Researcher: The surface this antibody Fv covers is a patch of helices and loops on the bacterial transcriptional regulator SinR, where charged side chains lie beside hydrophobic ones.

The target sequence: MSIMLPEIDFERIGQRVKQARIDKGYTQAELGEVIGCSNNHMSHIETGQTKVSLSLLLKLAYALDMDLNFFLMDTPYVEKDRMIDSEIANKLSQCSPSTLLSVNKIIDVLLEQQEREKDSISY

The starting Fv: VH: EVQLVESGGGLVQPGRSLRLSCTASGFKFSTFSMSWVRQAPGKGLEWVAEIQSKKNNYHTEYAESVKGRFTISRDDSKSIVYLQMNSLRTEDTALYYCTRILPLVDFDSPPGPKWLAVWGKGTTVTVSS VL: DIQMTQSPSSVSASVGDRVTITCRASQSISNYLNWYQQKPGKAPKLLIYAADRLRSGVPSRFSGSGSGTDFTLTISSLQPEDFASYFCQQDYSYPWTFGGGTKVEME

Predicted complex (target, then binder):
């Protein structure tokens, strides 16, 4: 039995590029003009017929106002266990400015407690 | 499907004010820079003003001929860009076009608004006594 | 402000002719130059961006060249739909400025 690297599903990457392009309101031709690739090349990226380069994917991320992980989310190389971080971020986004000030103070107290617990354990 | 429709033009006396509107459809308006370009009857094109997207803090730029008199603004919730024109002069008489700008994204140059890719049909402003 | 000087102001030509329009900037603008076509009663239409890049859907008979201060738009074989006015425009620095235009008309 041989060990094989997981294949990158460029069709799924292409689908995410297409979705972000449509959400941004670009045609394939317009996005190609923005990042310096042909309309045909854009079509091949979106259908997965070509292996999009890292350089081009970074241009796409910048042009479409997405982080790189958005395009790679369905690949085996993206860690999908960040739900805890996303949940905390969502809760923070719902906070009023005065609530955020309180949250910040609570975090400070917890960090101080964490440092005191480290010092106690070292004894 | 990408459409820009200007309105608010008309005949006004010198020294008066007028507000142009441009209603956008067929694209995600809030993510694009927008501009106004004018063309006096039988004359060439003159860029007037630009407003960038929320990502760029709604940065604005103006032609020197209109600076201090014209104000460009936008309402992303309504997909409208405005041009408030104060202290109008006869030389402001023109067909005013709303345009959508495409940026250039390249590692060797700063990204930003570049060329005027989509144009409306324009709205006519006539300033005369 | 960067002044854009466009020449000639008009060209009389026949279908099949090669037409060359020039645009000169008052300072170097690298390749930050665009070309627009405008037919009577219509809004301008972008043909070429970044001096020499043909917009998708624009016929290959159109080409752009130049960098720095001197730029050229060429129509290799004029077609009936090409009788129009043509404008260059720099997007190097604010304020964006246009050339005075070139009217290409039937001889």
């Amino acid at each position: 039995m041989s060990i094989m690297l997981p294949e990158i599903d460029f069709e799924r990457i292409g689908q995410r590029v297409k979705q972000a392009r449509i959400d941004k309101g670009y045609t394939q031709a317009e996005l190609g003009e923005v990042i310096g690739c042909s309309n045909n090349h854009m079509s091949h990226i979106e259908t997965g017929q070509t292996k999009v380069s890292l350089s081009l994917l970074l241009k796409l991320a910048y042009a479409l106002d997405m982080d790189l992980n958005f395009f790679l989310m369905d690949t085996p190389y993206v860690e999908k266990d960040r739900m805890i971080d996303s949940e905390i971020a969502n809760k923070l986004s719902q906070c009023s400015p005065s609530t955020l000030l309180s949250v910040n103070k609570i975090i400070d107290v917890l960090l101080e407690q964490q440092e005191r617990e480290k010092d106690s354990i070292s004894y | 499907e990408v459409q820009l429709v200007e309105s608010g033009g008309g005949l006004v006396q010198p020294g008066r004010s007028l507000r142009l509107s441009c209603t956008a459809s067929g694209f995600k308006f809030s993510t694009f820079s927008m501009s106004w370009v004018r063309q006096a009857p039988g004359k060439g094109l003159e860029w007037v003003a630009e407003i960038q997207s929320k990502k760029n803090n709604y940065h604005t730029e103006y032609a020197e001929s209109v600076k201090g008199r014209f104000t460009i603004s936008r309402d992303d919730s309504k997909s409208i860009v405005y041009l408030q024109m104060n202290s109008l002069r006869t030389e402001d008489t023109a067909l005013y076009y709303c345009t959508r700008i495409l940026p250039l994204v390249d590692f060797d140059s700063p990204p930003g608004p570049k060329w005027l890719a989509v144009w409306g049909k324009g709205t006519t402003v006539t300033v005369s006594s | 402000d960067i002044q854009m000087t466009q020449s000639p102001s008009s060209v009389s030509a026949s279908v099949g002719d090669r037409v060359t329009i020039t645009c000169r900037a008052s300072q170097s603008i690298s390749n930050y130059l665009n070309w627009y076509q405008q037919k009577p009663g219509k809004a301008p239409k972008l043909l070429i961006y970044a001096a020499d890049r043909l917009r998708s859907g624009v016929p290959s008979r159109f080409s752009g060249s130049g960098s720095g201060t001197d730029f050229t738009l060429t129509i290799s074989s004029l077609q009936p739909e090409d009788f129009a006015s043509y404008f260059c425009q720099q997007d190097y620095s604010y304020p964006w400025t246009f050339g005075g235009g070139t009217k290409v008309e039937m001889e």

Modeller: The structures and binding effects here all come from a model, so experiments could show something different. Binder residues are marked heavy or light and numbered sequentially along each chain, not by an antibody scheme. Each mutant is compared with the template, the best design so far.

Researcher: Is heavy R100H, in CDR-H3, a good idea for binding?

Modeller: No, predicted binding drops sharply. The arginine forms a salt bridge with target E30, while the mutant has no reliable placement. Histidine is shorter and mostly uncharged, so it probably cannot keep that bridge.

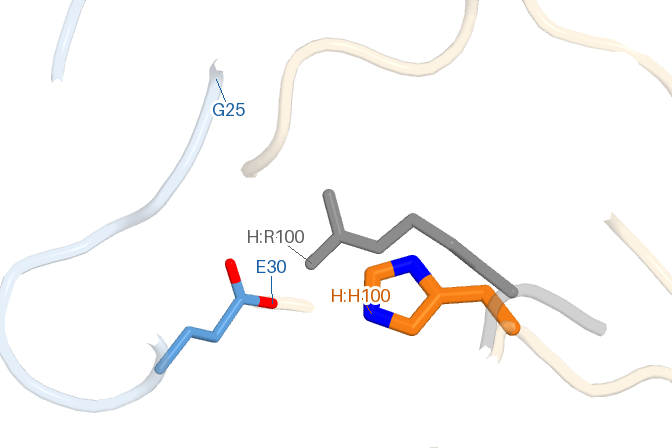
Heavy R100H near target G25 and E30, with the old side chain gray, the new one orange and target residues blue. In every panel, a dashed line is a polar contact in that particular model; the text counts only contacts that most of the models share.

Researcher: Would I regret ordering heavy L104Y/V105T?

Modeller: Probably, as modelled binding gets much worse. In CDR-H3, heavy L104 only grazes the target, but heavy V105 makes a backbone-to-backbone hydrogen bond with target V34 and nestles against V34, K59, Y62 and A63. The mutant's position is uncertain. Threonine's hydroxyl may suit that niche poorly, or the tyrosine may crowd the loop.

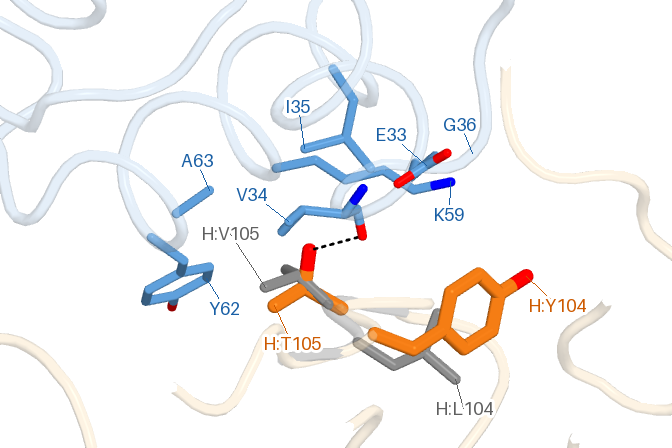
Heavy L104Y/V105T with target V34, K59, Y62 and A63.

Researcher: Is heavy F32W/F107L worth synthesizing for tighter binding?

Modeller: No, it is predicted to bind worse. Heavy F32 in CDR-H1 rests on target K24 and Y26, and heavy F107 in CDR-H3 on target S55 and K59. Enlarging one ring and removing the other could spoil either fit, but there is no dependable mutant complex to inspect.

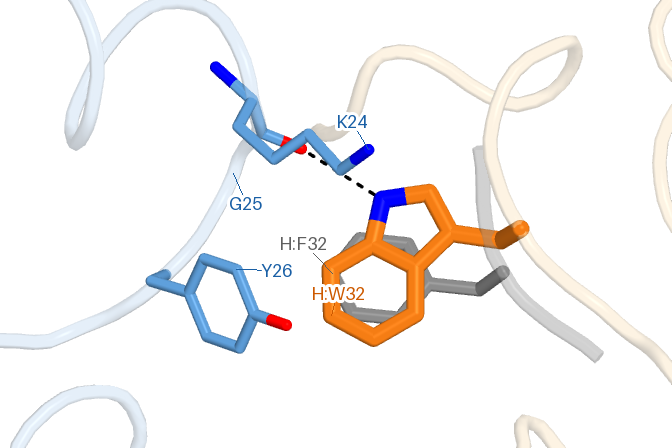
Heavy F32W beside target K24, G25 and Y26.

Researcher: How would heavy W115R change the interaction?

Modeller: Computed binding hardly changes, so the template stays. The CDR-H3 tryptophan lies against target E33, whereas arginine hydrogen-bonds to that residue's backbone, and heavy P111 loses touch with target Y62. The polar contact may roughly repay the lost packing.

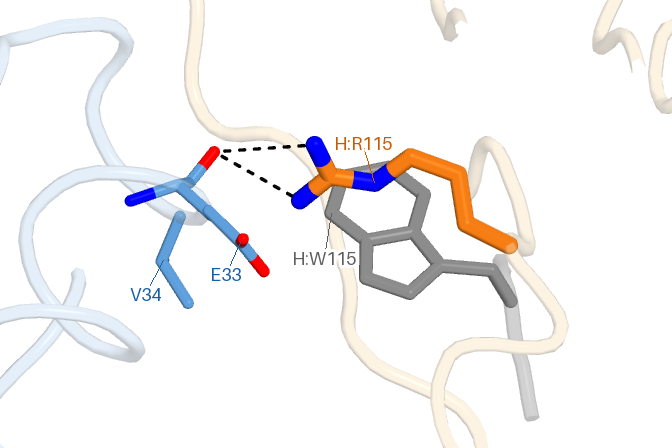
Heavy W115R beside target E33 and V34.

Researcher: Does binding rise after heavy K28P/P103E?

Modeller: No, it stays about flat in the model, and the pair is set aside. In CDR-H1, proline keeps the lysine's contact with target K24 and adds G25. In CDR-H3, glutamate gives up most of the contact with target V34. Heavy F107 gains target L58 and Y62, while heavy F27, F32 and L102 each lose some packing, so the changes may cancel.

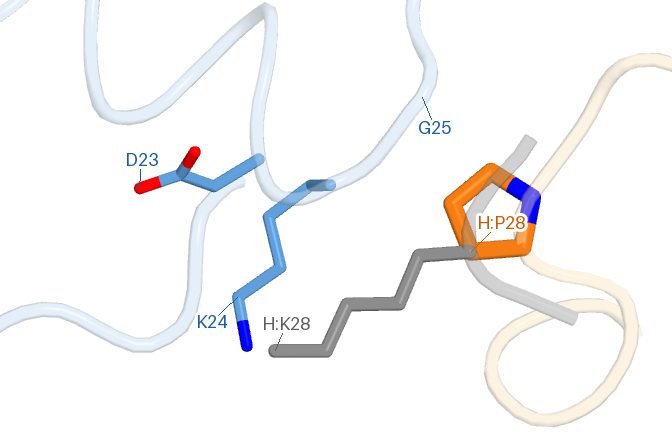
Heavy K28P beside target D23, K24 and G25.

Researcher: Will heavy V105K/D106S engage the target more strongly?

Modeller: No, far less strongly by prediction, with no convincing bound arrangement. Heavy D106 only brushes target K59, while heavy V105 sits against it. Putting lysine in the valine's niche and removing a neighboring acid could cause both crowding and repulsion from target K59.

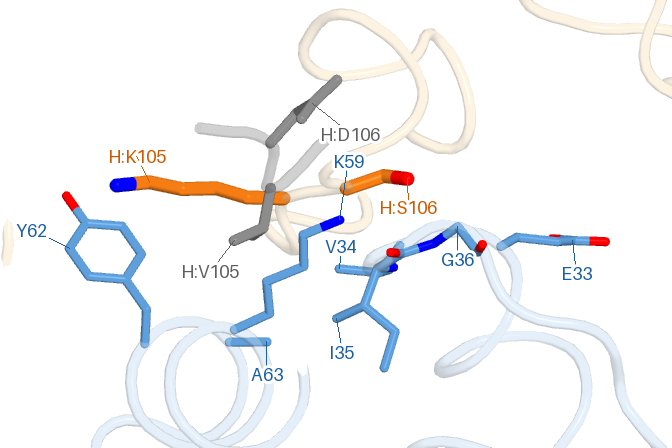
Heavy V105K/D106S laid onto the earlier design's pose, with target V34, K59, Y62 and A63.

Researcher: Heavy L104V/light R55T: good idea or bad for binding?

Modeller: Bad, going by the predicted drop. Heavy L104 has little contact to lose, but light R55 in CDR-L2 forms a salt bridge with target E33 that threonine cannot make. That is a plausible cause, though the swaps come together and the mutant cannot be placed reliably.

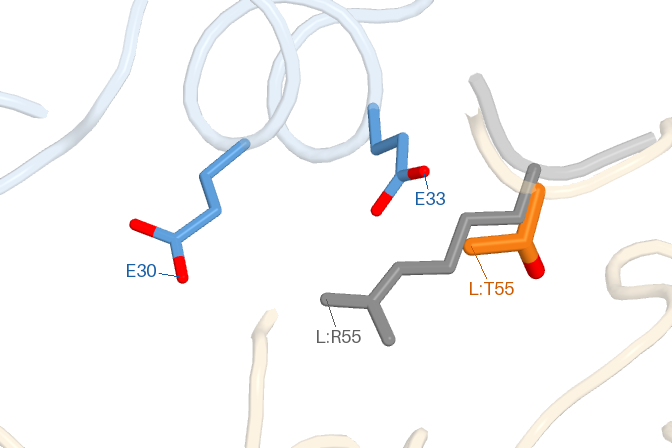
Light R55T near target E30 and E33.

Researcher: Is heavy P103E alone something I'd regret ordering?

Modeller: No, it improves predicted binding and becomes the template. Proline presses on target V34, which glutamate merely skims. Heavy F107 gains target L58 and heavy W115 gains target V34, while heavy V105, F107 and P111 lose packing on target V34, S55 and Y62, respectively. Glutamate's own contacts don't explain the gain, so perhaps removing proline lets the loop resettle. Heavy K28P apparently offsets this benefit in the earlier pair.

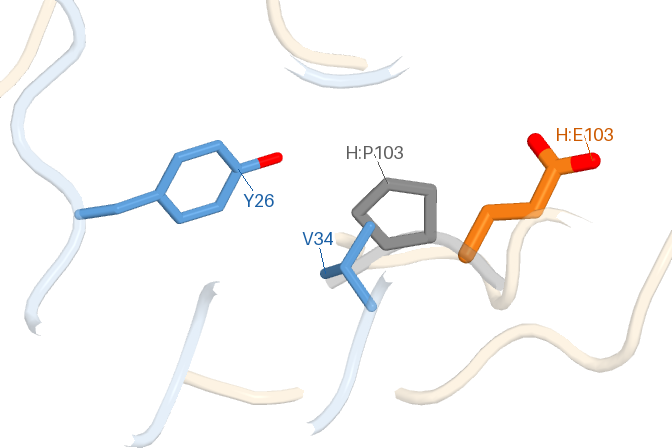
Heavy P103E near target Y26 and V34.

Researcher: Is heavy F32W/K55L worth making for a tighter grip?

Modeller: No, it is expected to bind far worse. In the template, heavy K55 in CDR-H2 forms a salt bridge with target D65, and heavy F32 lies on target K24 and Y26. Leucine removes the charge and tryptophan may be too bulky, but without a trustworthy mutant complex both remain suspects.

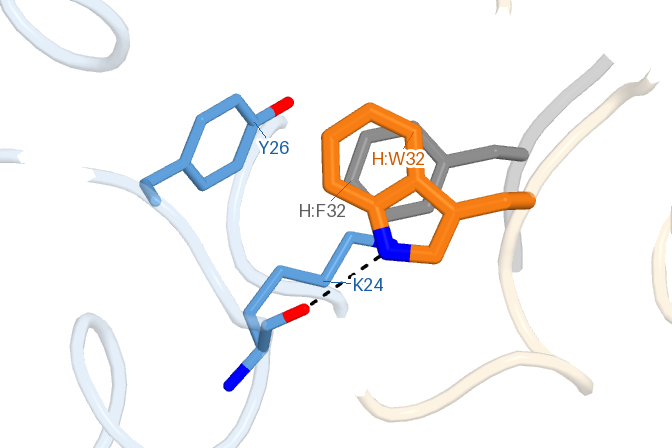
Heavy F32W with target K24 and Y26.

Researcher: What would heavy V105D do to the interaction?

Modeller: It would weaken it greatly in the model, leaving no clear binding mode. This swap isolates the valine that fits against target K59, Y62 and A63. Aspartate is costly to shield from water, even near a lysine. Together with the threonine and lysine mutants, this suggests a preference for a nonpolar side chain.

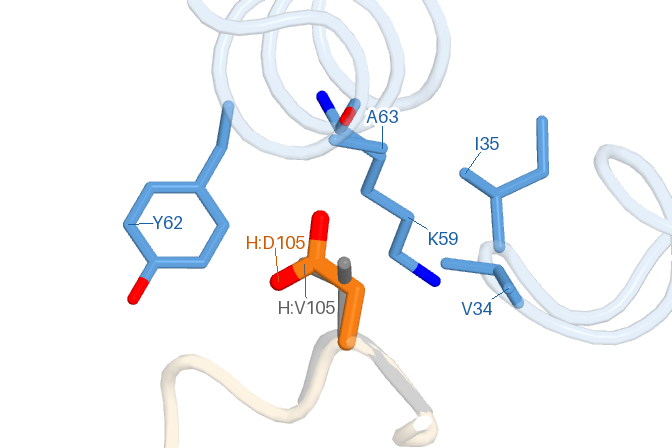
Heavy V105D among target V34, K59, Y62 and A63.

Researcher: Tell me whether binding rises after heavy F107Y.

Modeller: No, computed binding falls. Phenylalanine touches target L58, K59 and Y62. Tyrosine hydrogen-bonds to the backbone of target L58 but packs only against K59. The new bond seems too little to repay the lost nonpolar contact.

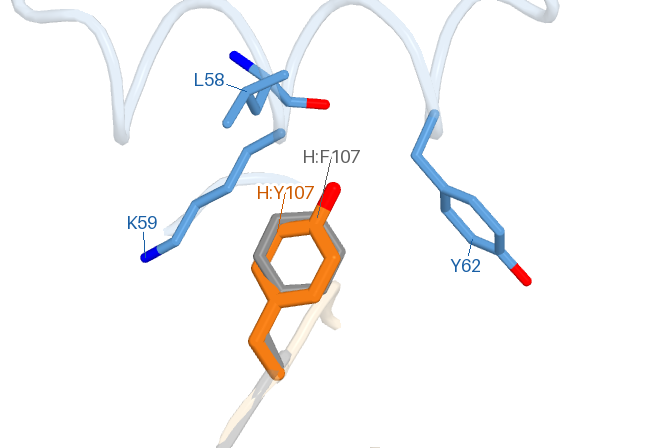
Heavy F107Y with target L58, K59 and Y62.

Researcher: Will heavy K55R/L102Y let the binder hold on more strongly?

Modeller: Yes, according to the prediction, and both swaps join the template. Heavy R55 keeps the salt bridge to target D65, now also lying against Y62 and D65 and hydrogen-bonding to the Y62 backbone. In CDR-H3, heavy Y102 keeps leucine's contacts with target Y26 and E30, loses V34 and adds a hydrogen bond to E30. Heavy T31 also picks up target K24 and D65, while heavy F27 leaves target G25. Both new side chains combine packing with hydrogen bonding, so either could be responsible.

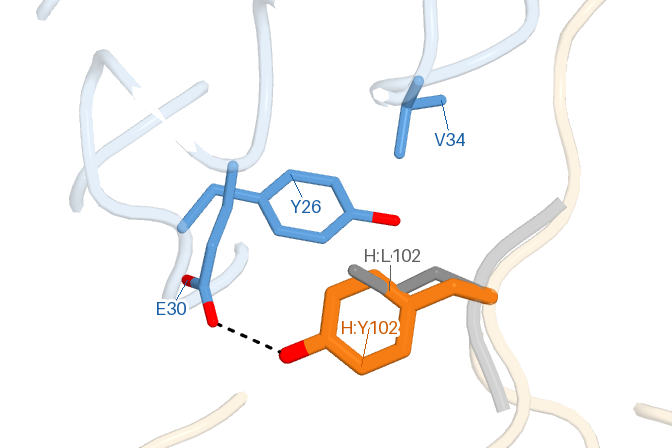
Heavy L102Y with target Y26, E30 and V34.

Researcher: Is heavy I101E/light S56Y a good idea?

Modeller: Yes, predicted affinity rises, and this becomes the template. In CDR-L2, light Y56 keeps serine's backbone hydrogen bond to target E33, and its ring reaches target A29 and N39. Heavy position 101 has no persistent target contact before or after, although neighboring heavy R100 gains a hydrogen bond to the backbone of target G25. The ring's wider coverage may help, as might an indirect effect of glutamate on CDR-H3.

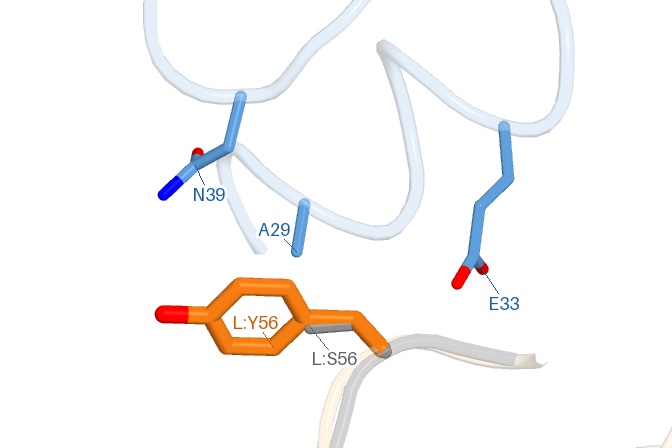
Light S56Y with target A29, E33 and N39.

Researcher: Would I be sorry to order heavy T31M/light L54Y?

Modeller: Probably, since modelled binding gets worse. In CDR-H1, methionine adds packing on target Y26 and L64, but threonine's hydrogen bonds to target K24 disappear. Light position 54 only grazes target E33 either way. Heavy F32 loses target K24, and heavy R100 its bond to target G25. These losses may outweigh the gains, which include salt bridges from light R55 to target E30 and E33.

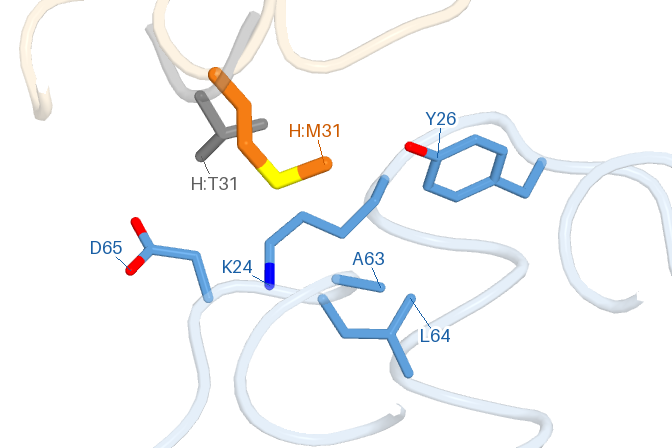
Heavy T31M with target K24, Y26, L64 and D65.

Researcher: If I want tighter binding, is heavy F32M worth synthesizing?

Modeller: No, its predicted binding is weaker. Methionine keeps target K24 but loses Y26. Nearby backbone hydrogen bonds rearrange, and heavy R100 loses its salt bridge with target E30. The flat phenyl ring may hold this region in register better than a flexible chain does.

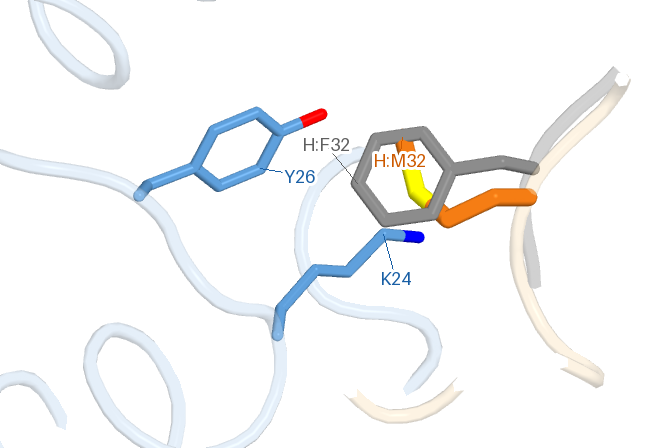
Heavy F32M beside target K24 and Y26.

Researcher: How would heavy F107Y/light Y56H affect the interaction?

Modeller: It would weaken it severely, as computed. Histidine keeps the contacts of light Y56, but heavy Y107 loses packing on target L58, and heavy R100 loses its links to target G25 and E30. Heavy F107Y is unfavorable alone on an earlier template, so it probably contributes, while histidine's share is unclear.

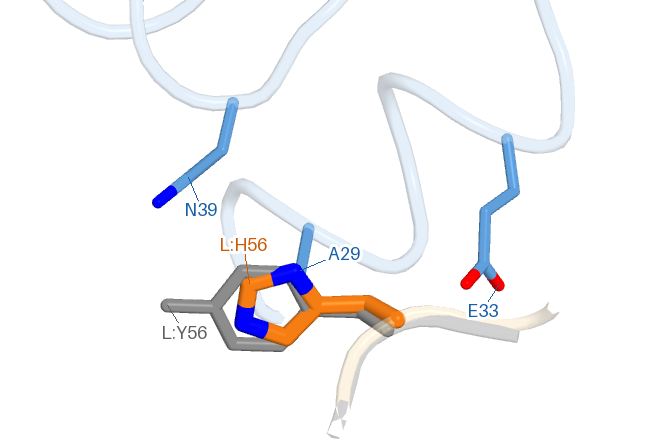
Light Y56H with target A29, E33 and N39.

Researcher: Does binding go up with light Y49K?

Modeller: No, it falls steeply in the model. This framework position lies against target E33 with either side chain, and lysine gains no salt bridge. Heavy R100 loses its bond to target G25, and heavy Y102 replaces heavy W115 against target V34. These modest shifts don't explain so large a drop, though the ring may brace nearby loops.

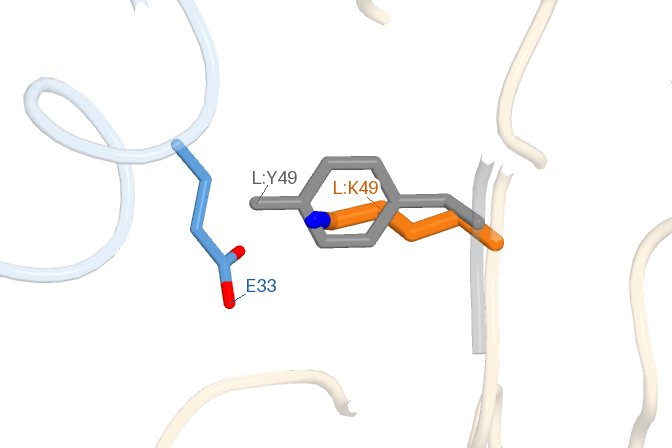
Light Y49K beside target E33.

Researcher: Which design comes out best overall?

Modeller: The one carrying heavy K55R/I101E/L102Y/P103E and light S56Y. It is predicted to bind far better than the start, with a confidently modelled interface.

Its sequence: VH: EVQLVESGGGLVQPGRSLRLSCTASGFKFSTFSMSWVRQAPGKGLEWVAEIQSKRNNYHTEYAESVKGRFTISRDDSKSIVYLQMNSLRTEDTALYYCTREYELVDFDSPPGPKWLAVWGKGTTVTVSS VL: DIQMTQSPSSVSASVGDRVTITCRASQSISNYLNWYQQKPGKAPKLLIYAADRLRYGVPSRFSGSGSGTDFTLTISSLQPEDFASYFCQQDYSYPWTFGGGTKVEME

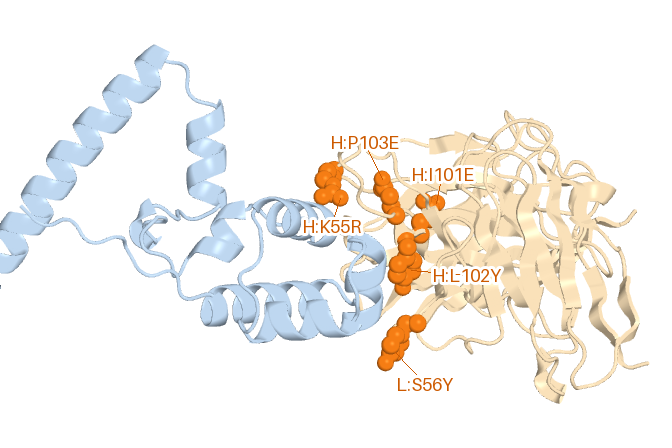
The whole final complex, with the target pale blue, the binder pale orange and side chains that differ from the start as orange spheres.

Researcher: So what does this target want from a binder?

Modeller: The predictions favor nonpolar side chains against the target helix bearing L58, K59, Y62 and A63. That means a compact valine at heavy 105, whose backbone also bonds to target V34, and phenylalanine at heavy 107. They favor arginines facing two target acids, heavy R100 for E30 and heavy R55 for D65.

Aromatic rings cover much of the rest: heavy F32 and Y102 around target Y26, heavy W115 and light Y49 at target E33, and light Y56 over target A29 and N39. Heavy K28 and T31 supply hydrogen bonds to target K24. Glutamate is preferred to proline at heavy 103 despite little contact, while the other retained swaps are supported only as pairs.

The predictions argue against polar or charged residues at heavy 105, a hydroxyl on heavy F107, histidine at heavy 100, and flexible chains in place of heavy F32 or light Y49, although heavy 115 tolerates arginine. An opposite charge nearby is not enough to justify a swap. The favored designs add contacts while keeping the nonpolar fit and the salt bridges to target E30 and D65.